Interviewer: The target is the small subunit of nitrite reductase (NADH) from Micrococcaceae, or possibly one domain of it: MDSTTSQGTTQGPPAARGKGTRRPSAPDAEGWVDVCAFEDLEVNWGEAAIVAGHEYAVFRTNDDRVFVTDHRDPRSGALVIARGIVGRHGEQHTVASPLYKETYDLTTGQCVAGGEWTLPVYPVRVREGRVQFQPAV

The starting minibinder is: GPYYLLEEIQKLIDKYEGKDEILVHALENLRGATKKFIENGRSEKTYEKIVYLGGWLKIYTKDDPELHKEISKFVDEHLEKVEALR

In silico complex, binder last:
């Protein structure tokens, strides 16, 4: 389950891999799933990941912080968040949904422009160059 | 050289800075994707990102007719120039 910012991250132990194909790990004893190498994330270009049948969006911001959210846009129900526009609202890192312009704080999942929808966000960390997160629960 | 494409995007960023935060972010993402296309071998992957962001900009602006006209014209011209560099 393969960077120094602590935003949206928490501590936990590892999982290990060599082959080039990306396969999310099973959760470790603390619930961490290894998703991808940090170096495989492009700045401001989200990636979709599937863990146990649930789809997530993974983001790397221009200050090299990593965030994980649901891939499903809570307003539209569509699997589109990884294709959202990464930006900022003041000091908040944000993603704007492709469909309805709802903009979500990547740390809290709350709409920044007064909408009532919440985008689920998840604990995430970079450990030994690997992006890891704790899925729902 | 092809870096004039980045200057063209930057002119729009400067024009809308402080006026439409989401539009500016989308244009900044387009600039970054275009720069990567130019610098990383003009790959199909980076070309596809430029196409996606162009479409996003058109959809984002649909409800503002004057902005939509300006942005759609820009996107169409930008995509033609990027395609010519492939």
């Amino acid at each position: 389950m393969d960077s120094t910012t602590s935003q949206g991250t928490t501590q936990g132990p590892p999982a290990a891999r060599g082959k080039g194909t990306r396969r999310p790990s099973a959760p470790d004893a603390e619930g961490w799933v290894d998703v991808c190498a940090f170096e495989d994330l492009e700045v401001n270009w989200g990636e979709a990941a599937i863990v146990a049948g649930h789809e997530y969006a993974v983001f790397r911001t221009n200050d090299d912080r990593v965030f994980v959210t649901d891939h499903r846009d809570p307003r539209s129900g569509a699997l589109v968040i990884a294709r959202g526009i990464v930006g900022r609202h003041g000091e908040q890192h944000t993603v704007a949904s492709p469909l309805y312009k709802e903009t979500y704080d990547l740390t809290t999942g709350q709409c920044v422009a007064g909408g009532e929808w919440t985008l689920p966000v998840y604990p995430v960390r970079v450990r030994e160059g690997r992006v890891q997160f704790q899925p729902a629960v | 050289g092809p870096y004039y494409l980045l200057e063209e995007i930057q002119k729009l960023i400067d024009k809308y800075e402080g006026k439409d935060e989401i539009l500016v972010h989308a244009l900044e993402n387009l600039r970054g994707a275009t720069k990567k296309f130019i610098e990383n071998g003009r790959s199909e992957k980076t070309y596809e990102k430029i196409v996606y962001l162009g479409g996003w900009l058109k959809i984002y602006t649909k409800d503002d007719p004057e902005l939509h006209k300006e942005i759609s014209k820009f996107v169409d011209e930008h995509l033609e120039k990027v395609e010519a560099l492939r």

Designer: Every structure here is a computed model of the complex, and every outcome is a prediction rather than a measurement.

Interviewer: What does Y52I, in the binder's third helix, do?

Designer: Predicted affinity falls, so the starting design stays. The binder's Tyr52 lies against the target's Trp45 and Arg83 and hydrogen-bonds to the Arg83 backbone. Isoleucine cannot make that bond and only grazes the two residues. The binder's Leu53 picks up contact with Trp45, apparently too little to compensate.

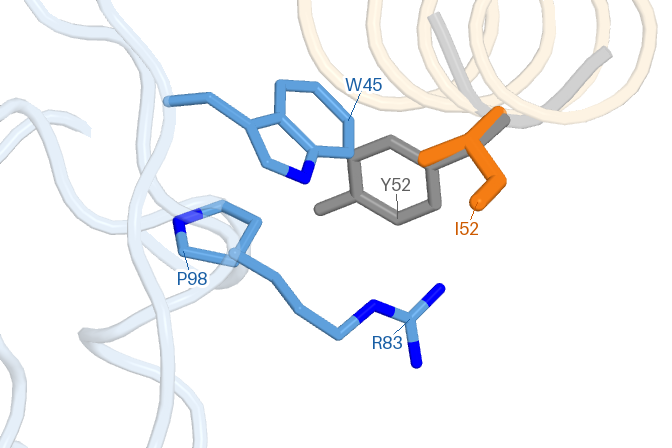
Y52I is shown with the old side chain in gray, the new one in orange, and the target's Trp45, Arg83 and Pro98 in blue. Throughout, dashed lines are the polar contacts of just the one model drawn; only those that persist from model to model count as bonds in the text.

Interviewer: And H25T, in the second helix?

Designer: That variant ranks far worse than the start. The binder's His25 rests on a target strand at Gly87 and Arg88, with a hydrogen bond to the Arg88 backbone. Threonine keeps only the Gly87 contact, probably because it is too short to reach farther.

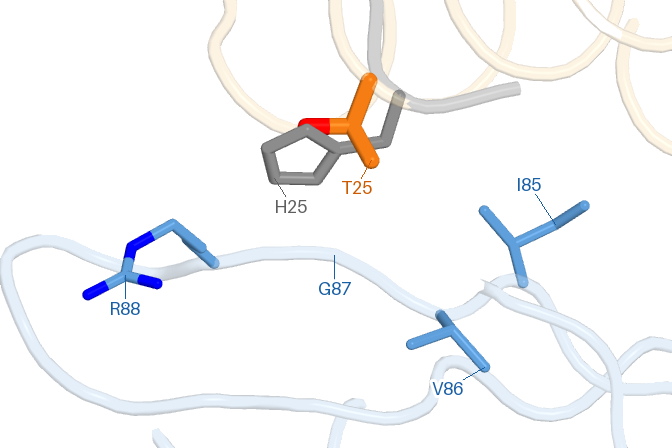
H25T is shown beside target residues Ile85 through Arg88.

Interviewer: How does W56H, in the third helix, fare?

Designer: The modelled interaction gets weaker. The binder's Trp56 covers the target's nonpolar Ile85 and Pro98. Histidine gives that up and bonds to the target's Arg83 backbone, while the binder's Tyr52 loses its own bond there. New contacts form from binder Ile22 to target Ile85 and Ala96, and from binder Leu53 to target Trp45, but a small polar ring seems a poor match for this patch.

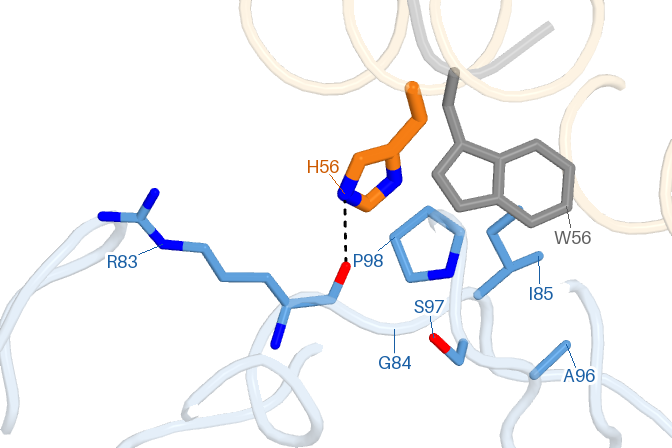
W56H is shown with target residues including Arg83, Ile85, Ala96 and Pro98.

Interviewer: What happens with H25I?

Designer: It is expected to be a much weaker binder. The model finds no reliable placement on the target, so the new contacts are unknown. Isoleucine branches close to the backbone and has no side-chain hydrogen-bond donor, which may make it unsuitable where histidine bonds to the target's Arg88.

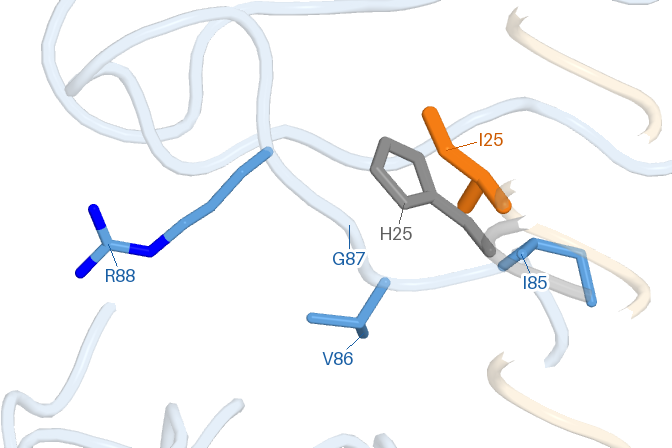
H25I is shown near the target's Ile85, Val86, Gly87 and Arg88.

Interviewer: And H25Q at the same position?

Designer: It ranks worse than the start, though the drop is smaller than with threonine or isoleucine. Glutamine still touches the target's Gly87 and bonds to the Arg88 backbone, but it loses histidine's packing against Arg88. That suggests the hydrogen bond is only part of what this position supplies.

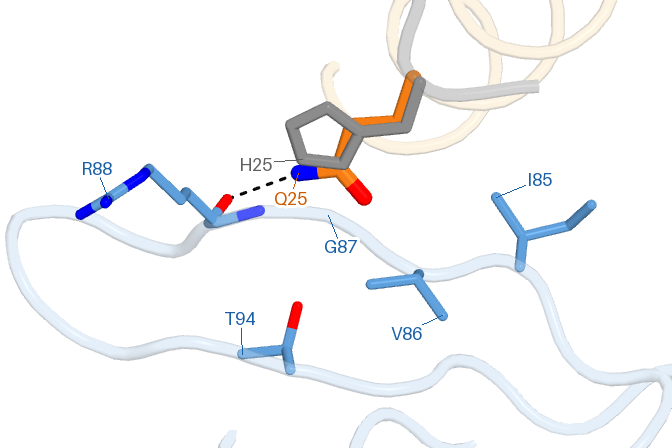
H25Q is shown with the target's Ile85 through Arg88 and Thr94.

Interviewer: What about H25W?

Designer: Predicted affinity is about level, and the change is not kept. Tryptophan preserves histidine's packing and backbone bond and also reaches the target's Thr94 and Thr103, while the binder's Glu21 settles against target His89. A flat ring with a hydrogen-bond donor appears to suit this strand, but the added contacts bring no clear benefit.

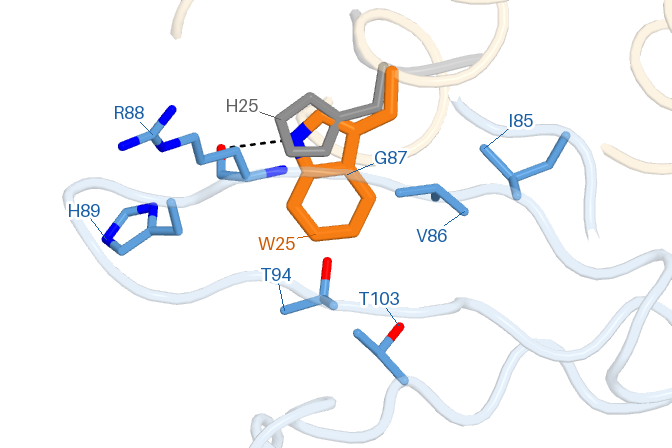
H25W is shown with target residues including Gly87, Arg88, His89, Thr94 and Thr103.

Interviewer: Back in the third helix, how does Y52V compare?

Designer: This variant ranks worse. Valine still meets the target's Trp45, but both the packing and the hydrogen bond with Arg83 are gone. A short nonpolar side chain seems able to do only part of tyrosine's job.

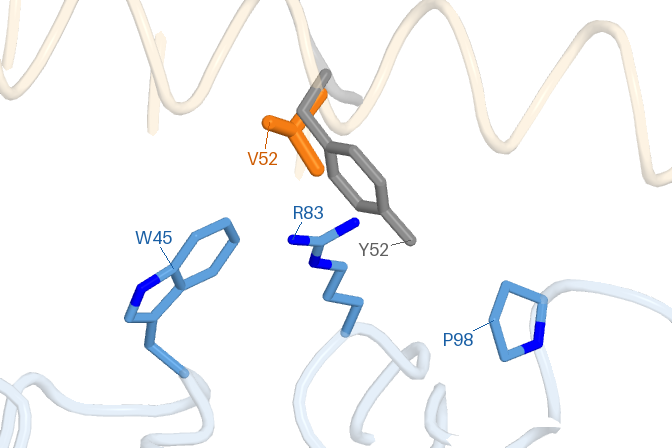
Y52V is shown beside the target's Trp45, Arg83 and Pro98.

Interviewer: And Y52G?

Designer: The modelled interaction is weaker than at the start. Glycine has no side chain and makes no lasting contact with the target. As with Y52I, the binder's Leu53 comes against target Trp45, but that does not appear to replace a ring spanning Trp45 and Arg83.

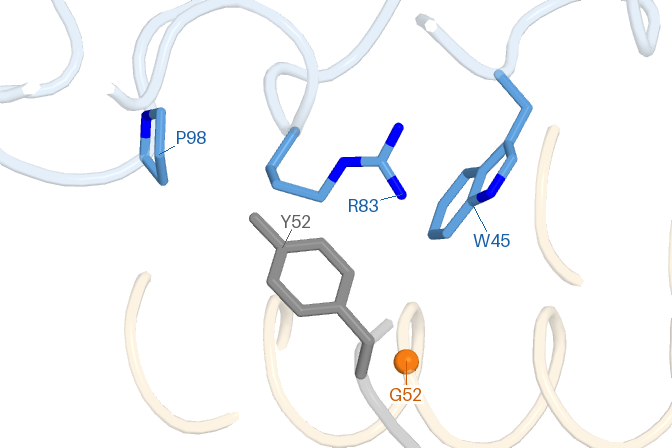
Y52G is shown with the target's Trp45, Arg83 and Pro98.

Interviewer: What does A26Q do in the second helix?

Designer: Predicted affinity falls sharply. The binder's Ala26 sets its methyl group against the target's Ile85. With glutamine, the model cannot place the binder with confidence. A longer, polar side chain may crowd this close, nonpolar contact.

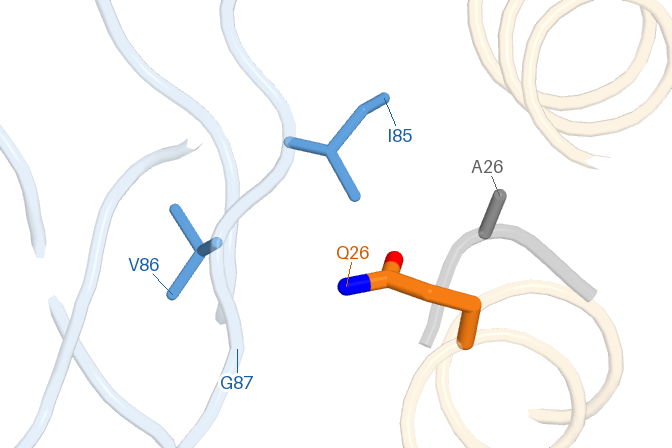
A26Q is shown near the target's Ile85, Val86 and Gly87.

Interviewer: How does H25E come out?

Designer: It ranks far worse, and the binding arrangement is too uncertain to read contacts from. Glutamate resembles glutamine in shape, but its charged side chain cannot donate a hydrogen bond. It offers the target's Gly87 and Arg88 neither a ring nor a donor, which could explain why it fares worse than glutamine.

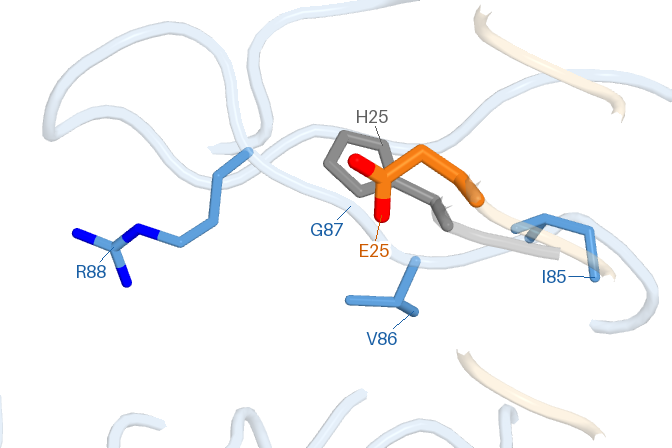
H25E is shown alongside target residues Ile85 through Arg88.

Interviewer: What about K45R, in the third helix?

Designer: The ranking hardly moves, so the start remains the best design so far. The binder's Lys45 only brushes the target's Glu42. Arginine forms salt bridges with target Glu42 and Glu47, but also comes near the target's positively charged Lys19. Attraction and repulsion may roughly cancel.

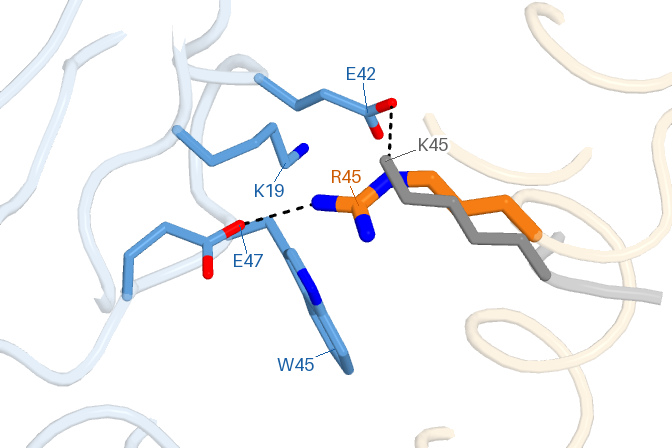
K45R is shown with the target's Lys19, Glu42, Trp45 and Glu47.

Interviewer: And A26Y?

Designer: The modelled interaction gets much weaker. As with glutamine here, no dependable arrangement of the complex emerges. Tyrosine's ring is probably too large for the space alanine occupies against the target's Ile85.

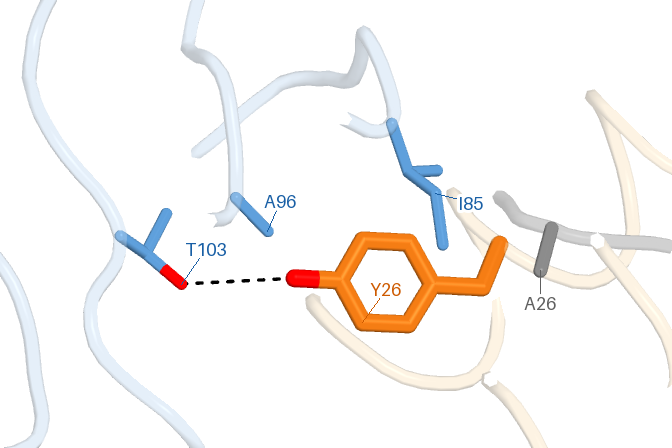
A26Y is shown near the target's Ile85, Ala96 and Thr103.

Interviewer: How does E21N, early in the second helix, fare?

Designer: It is expected to be a weaker binder. The binder's Glu21 hydrogen-bonds to the target's His89, whereas asparagine holds no steady contact. The change both shortens the side chain and removes its negative charge, so this variant alone cannot say which matters.

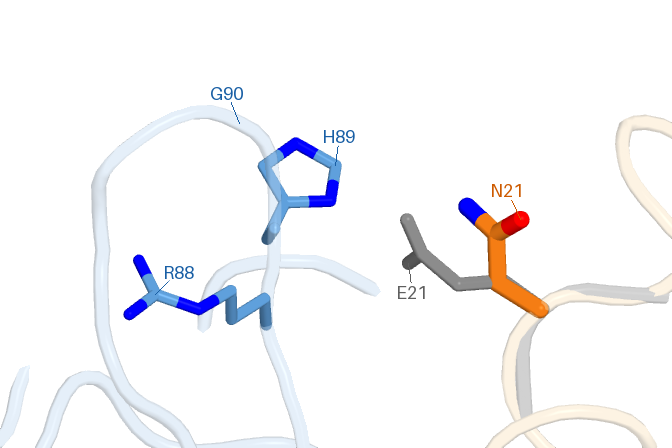
E21N is shown beside the target's Arg88, His89 and Gly90.

Interviewer: What happens with A26I?

Designer: Predicted affinity falls, though less than with glutamine or tyrosine. Like alanine, isoleucine touches the target's Ile85, and the binder's Glu21 gains packing against target His89. Nonpolar character may soften the cost, but every larger residue tried here ranks below alanine, which points to limited room.

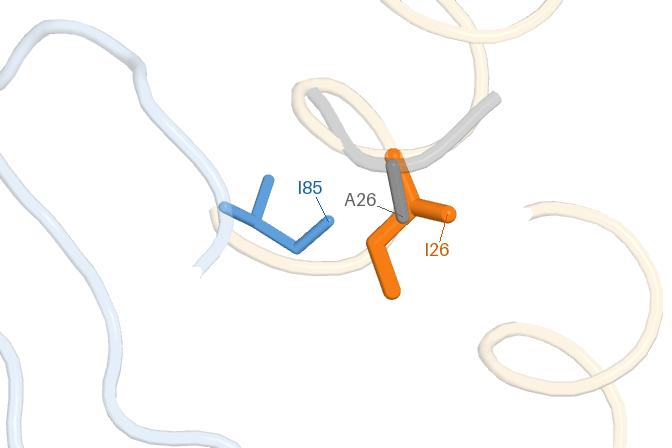
A26I is shown next to the target's Ile85.

Interviewer: And W56F?

Designer: Predicted affinity rises, and this becomes the best design so far. Phenylalanine keeps tryptophan's contacts with the target's Ile85 and Pro98, and the binder's Ile22 now reaches target Ala96. A compact, wholly nonpolar ring may fit this patch more snugly. Smaller size alone is unlikely to be the reason, since histidine also brings Ile22 into contact and ranks worse.

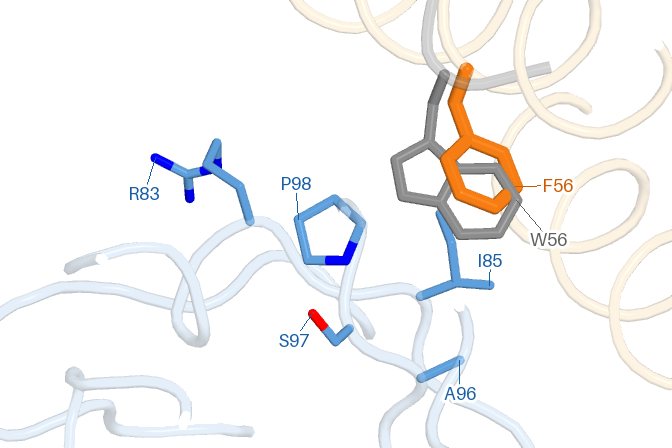
W56F is shown with target residues including Ile85, Ala96 and Pro98.

Interviewer: With W56F carried forward, what does I9A in the first helix do?

Designer: It ranks better and is kept too. Neither isoleucine nor alanine at this binder position has a stable contact with the target. Elsewhere, binder Asn29 gains a hydrogen bond to target Asn44, and binder Lys36 stops packing against target Glu42. The helices may settle a little differently, but the contacts do not clearly explain the gain.

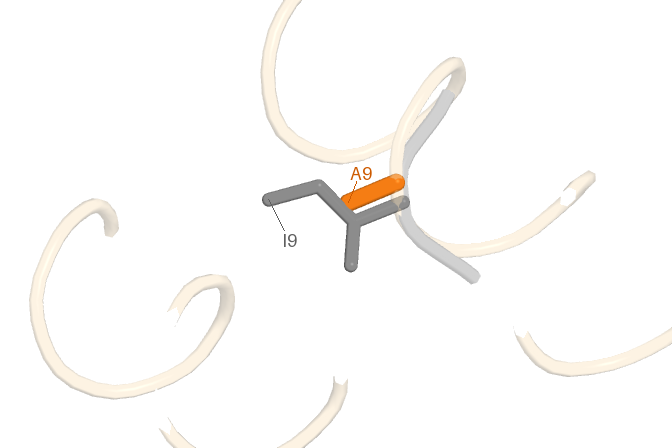
I9A is shown with no target residue close enough to be drawn.

Interviewer: On the W56F+I9A design, how does K49R in the third helix compare?

Designer: The modelled interaction is about as strong as before, so lysine stays. In this design the binder's Lys49 lies against the target's Trp45 and bonds to the Val43 backbone. Arginine does both and adds a salt bridge to target Glu42. Binder Glu21 also gains packing on target His89, while binder Lys45 loses its bond to the target's Asp40 backbone. These shifts may offset one another.

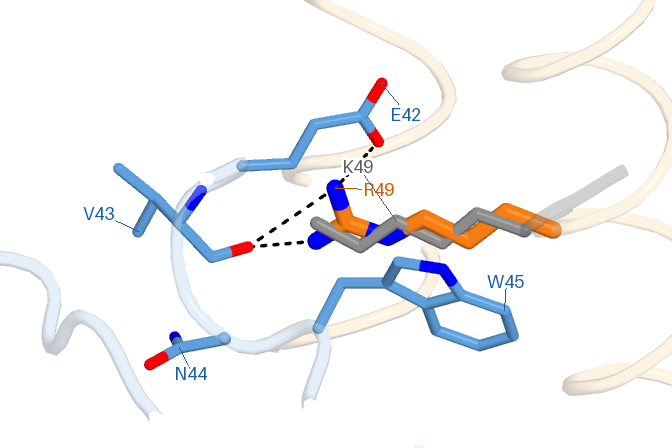
K49R is shown with the target's Glu42, Val43, Asn44 and Trp45.

Interviewer: What about E21D?

Designer: Predicted affinity is essentially unchanged, and glutamate is retained. The shorter aspartate loses the hydrogen bond to the target's His89 and finds no other lasting contact. Asparagine loses the same bond and ranks worse, so negative charge may matter more than the bond. That is tentative, because the two changes are made in different designs.

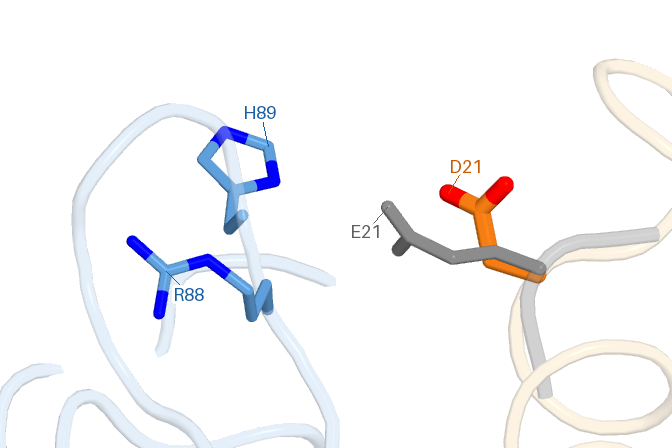
E21D is shown near the target's Arg88 and His89.

Interviewer: And K49M?

Designer: This variant is expected to be a stronger binder and becomes the best design so far. Methionine gives up lysine's bond to the target's Val43 backbone and lies against both Glu42 and Trp45. Binder Lys45 again loses its bond to the target's Asp40 backbone. A flexible nonpolar chain plausibly suits the Trp45 ring, without the cost of partly burying a charge as lysine or arginine might.

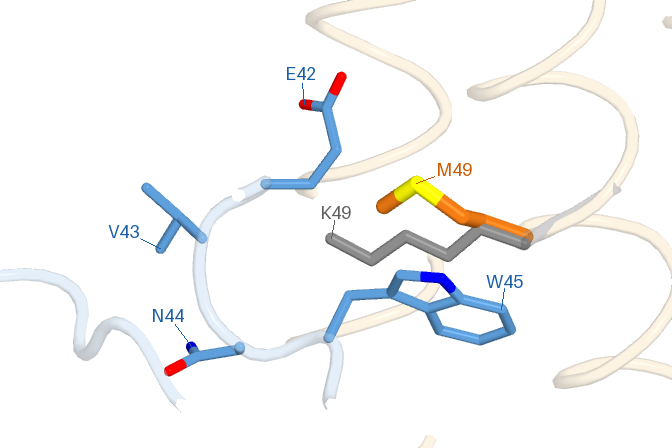
K49M is shown beside the target's Glu42, Val43, Asn44 and Trp45.

Interviewer: Which design ranks best overall?

Designer: The one carrying I9A+K49M+W56F. It ranks far better than the start, and its interface is predicted with confidence. Its sequence is: GPYYLLEEAQKLIDKYEGKDEILVHALENLRGATKKFIENGRSEKTYEMIVYLGGFLKIYTKDDPELHKEISKFVDEHLEKVEALR

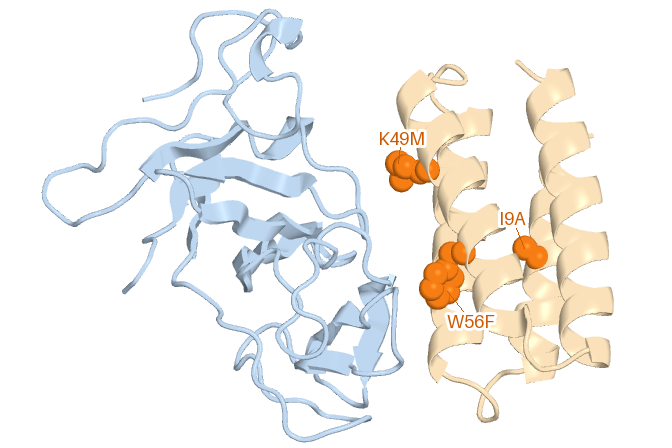
The whole final complex is shown with the target in pale blue, the binder in pale orange, and the side chains changed by I9A+K49M+W56F as orange spheres.

Interviewer: What does this target want from a binder?

Designer: The predictions favor an interface carried by the binder's second and third helices. On the second, position 25 does best with a ring that can hydrogen-bond to the target's Arg88 backbone, either histidine or tryptophan. Position 26 favors a small alanine against target Ile85, and position 21 seems to prefer an acidic residue near target His89.

On the third helix, they favor methionine at 49 against target Trp45, tyrosine at 52 spanning target Trp45 and Arg83, and phenylalanine at 56 over target Ile85 and Pro98. Away from the interface, alanine is preferred to isoleucine at binder position 9, for unclear reasons. The binder's Ile22, Asn29, Lys36 and Tyr60 also touch the target, but no variant tests them.

Extra salt bridges from arginine at binder position 45 or 49 bring no clear predicted gain. The changes to avoid are added bulk at 26, loss of the ring at 52, a small polar ring at 56, and side chains at 25 that lack a ring, especially those that also cannot bond to the target's backbone.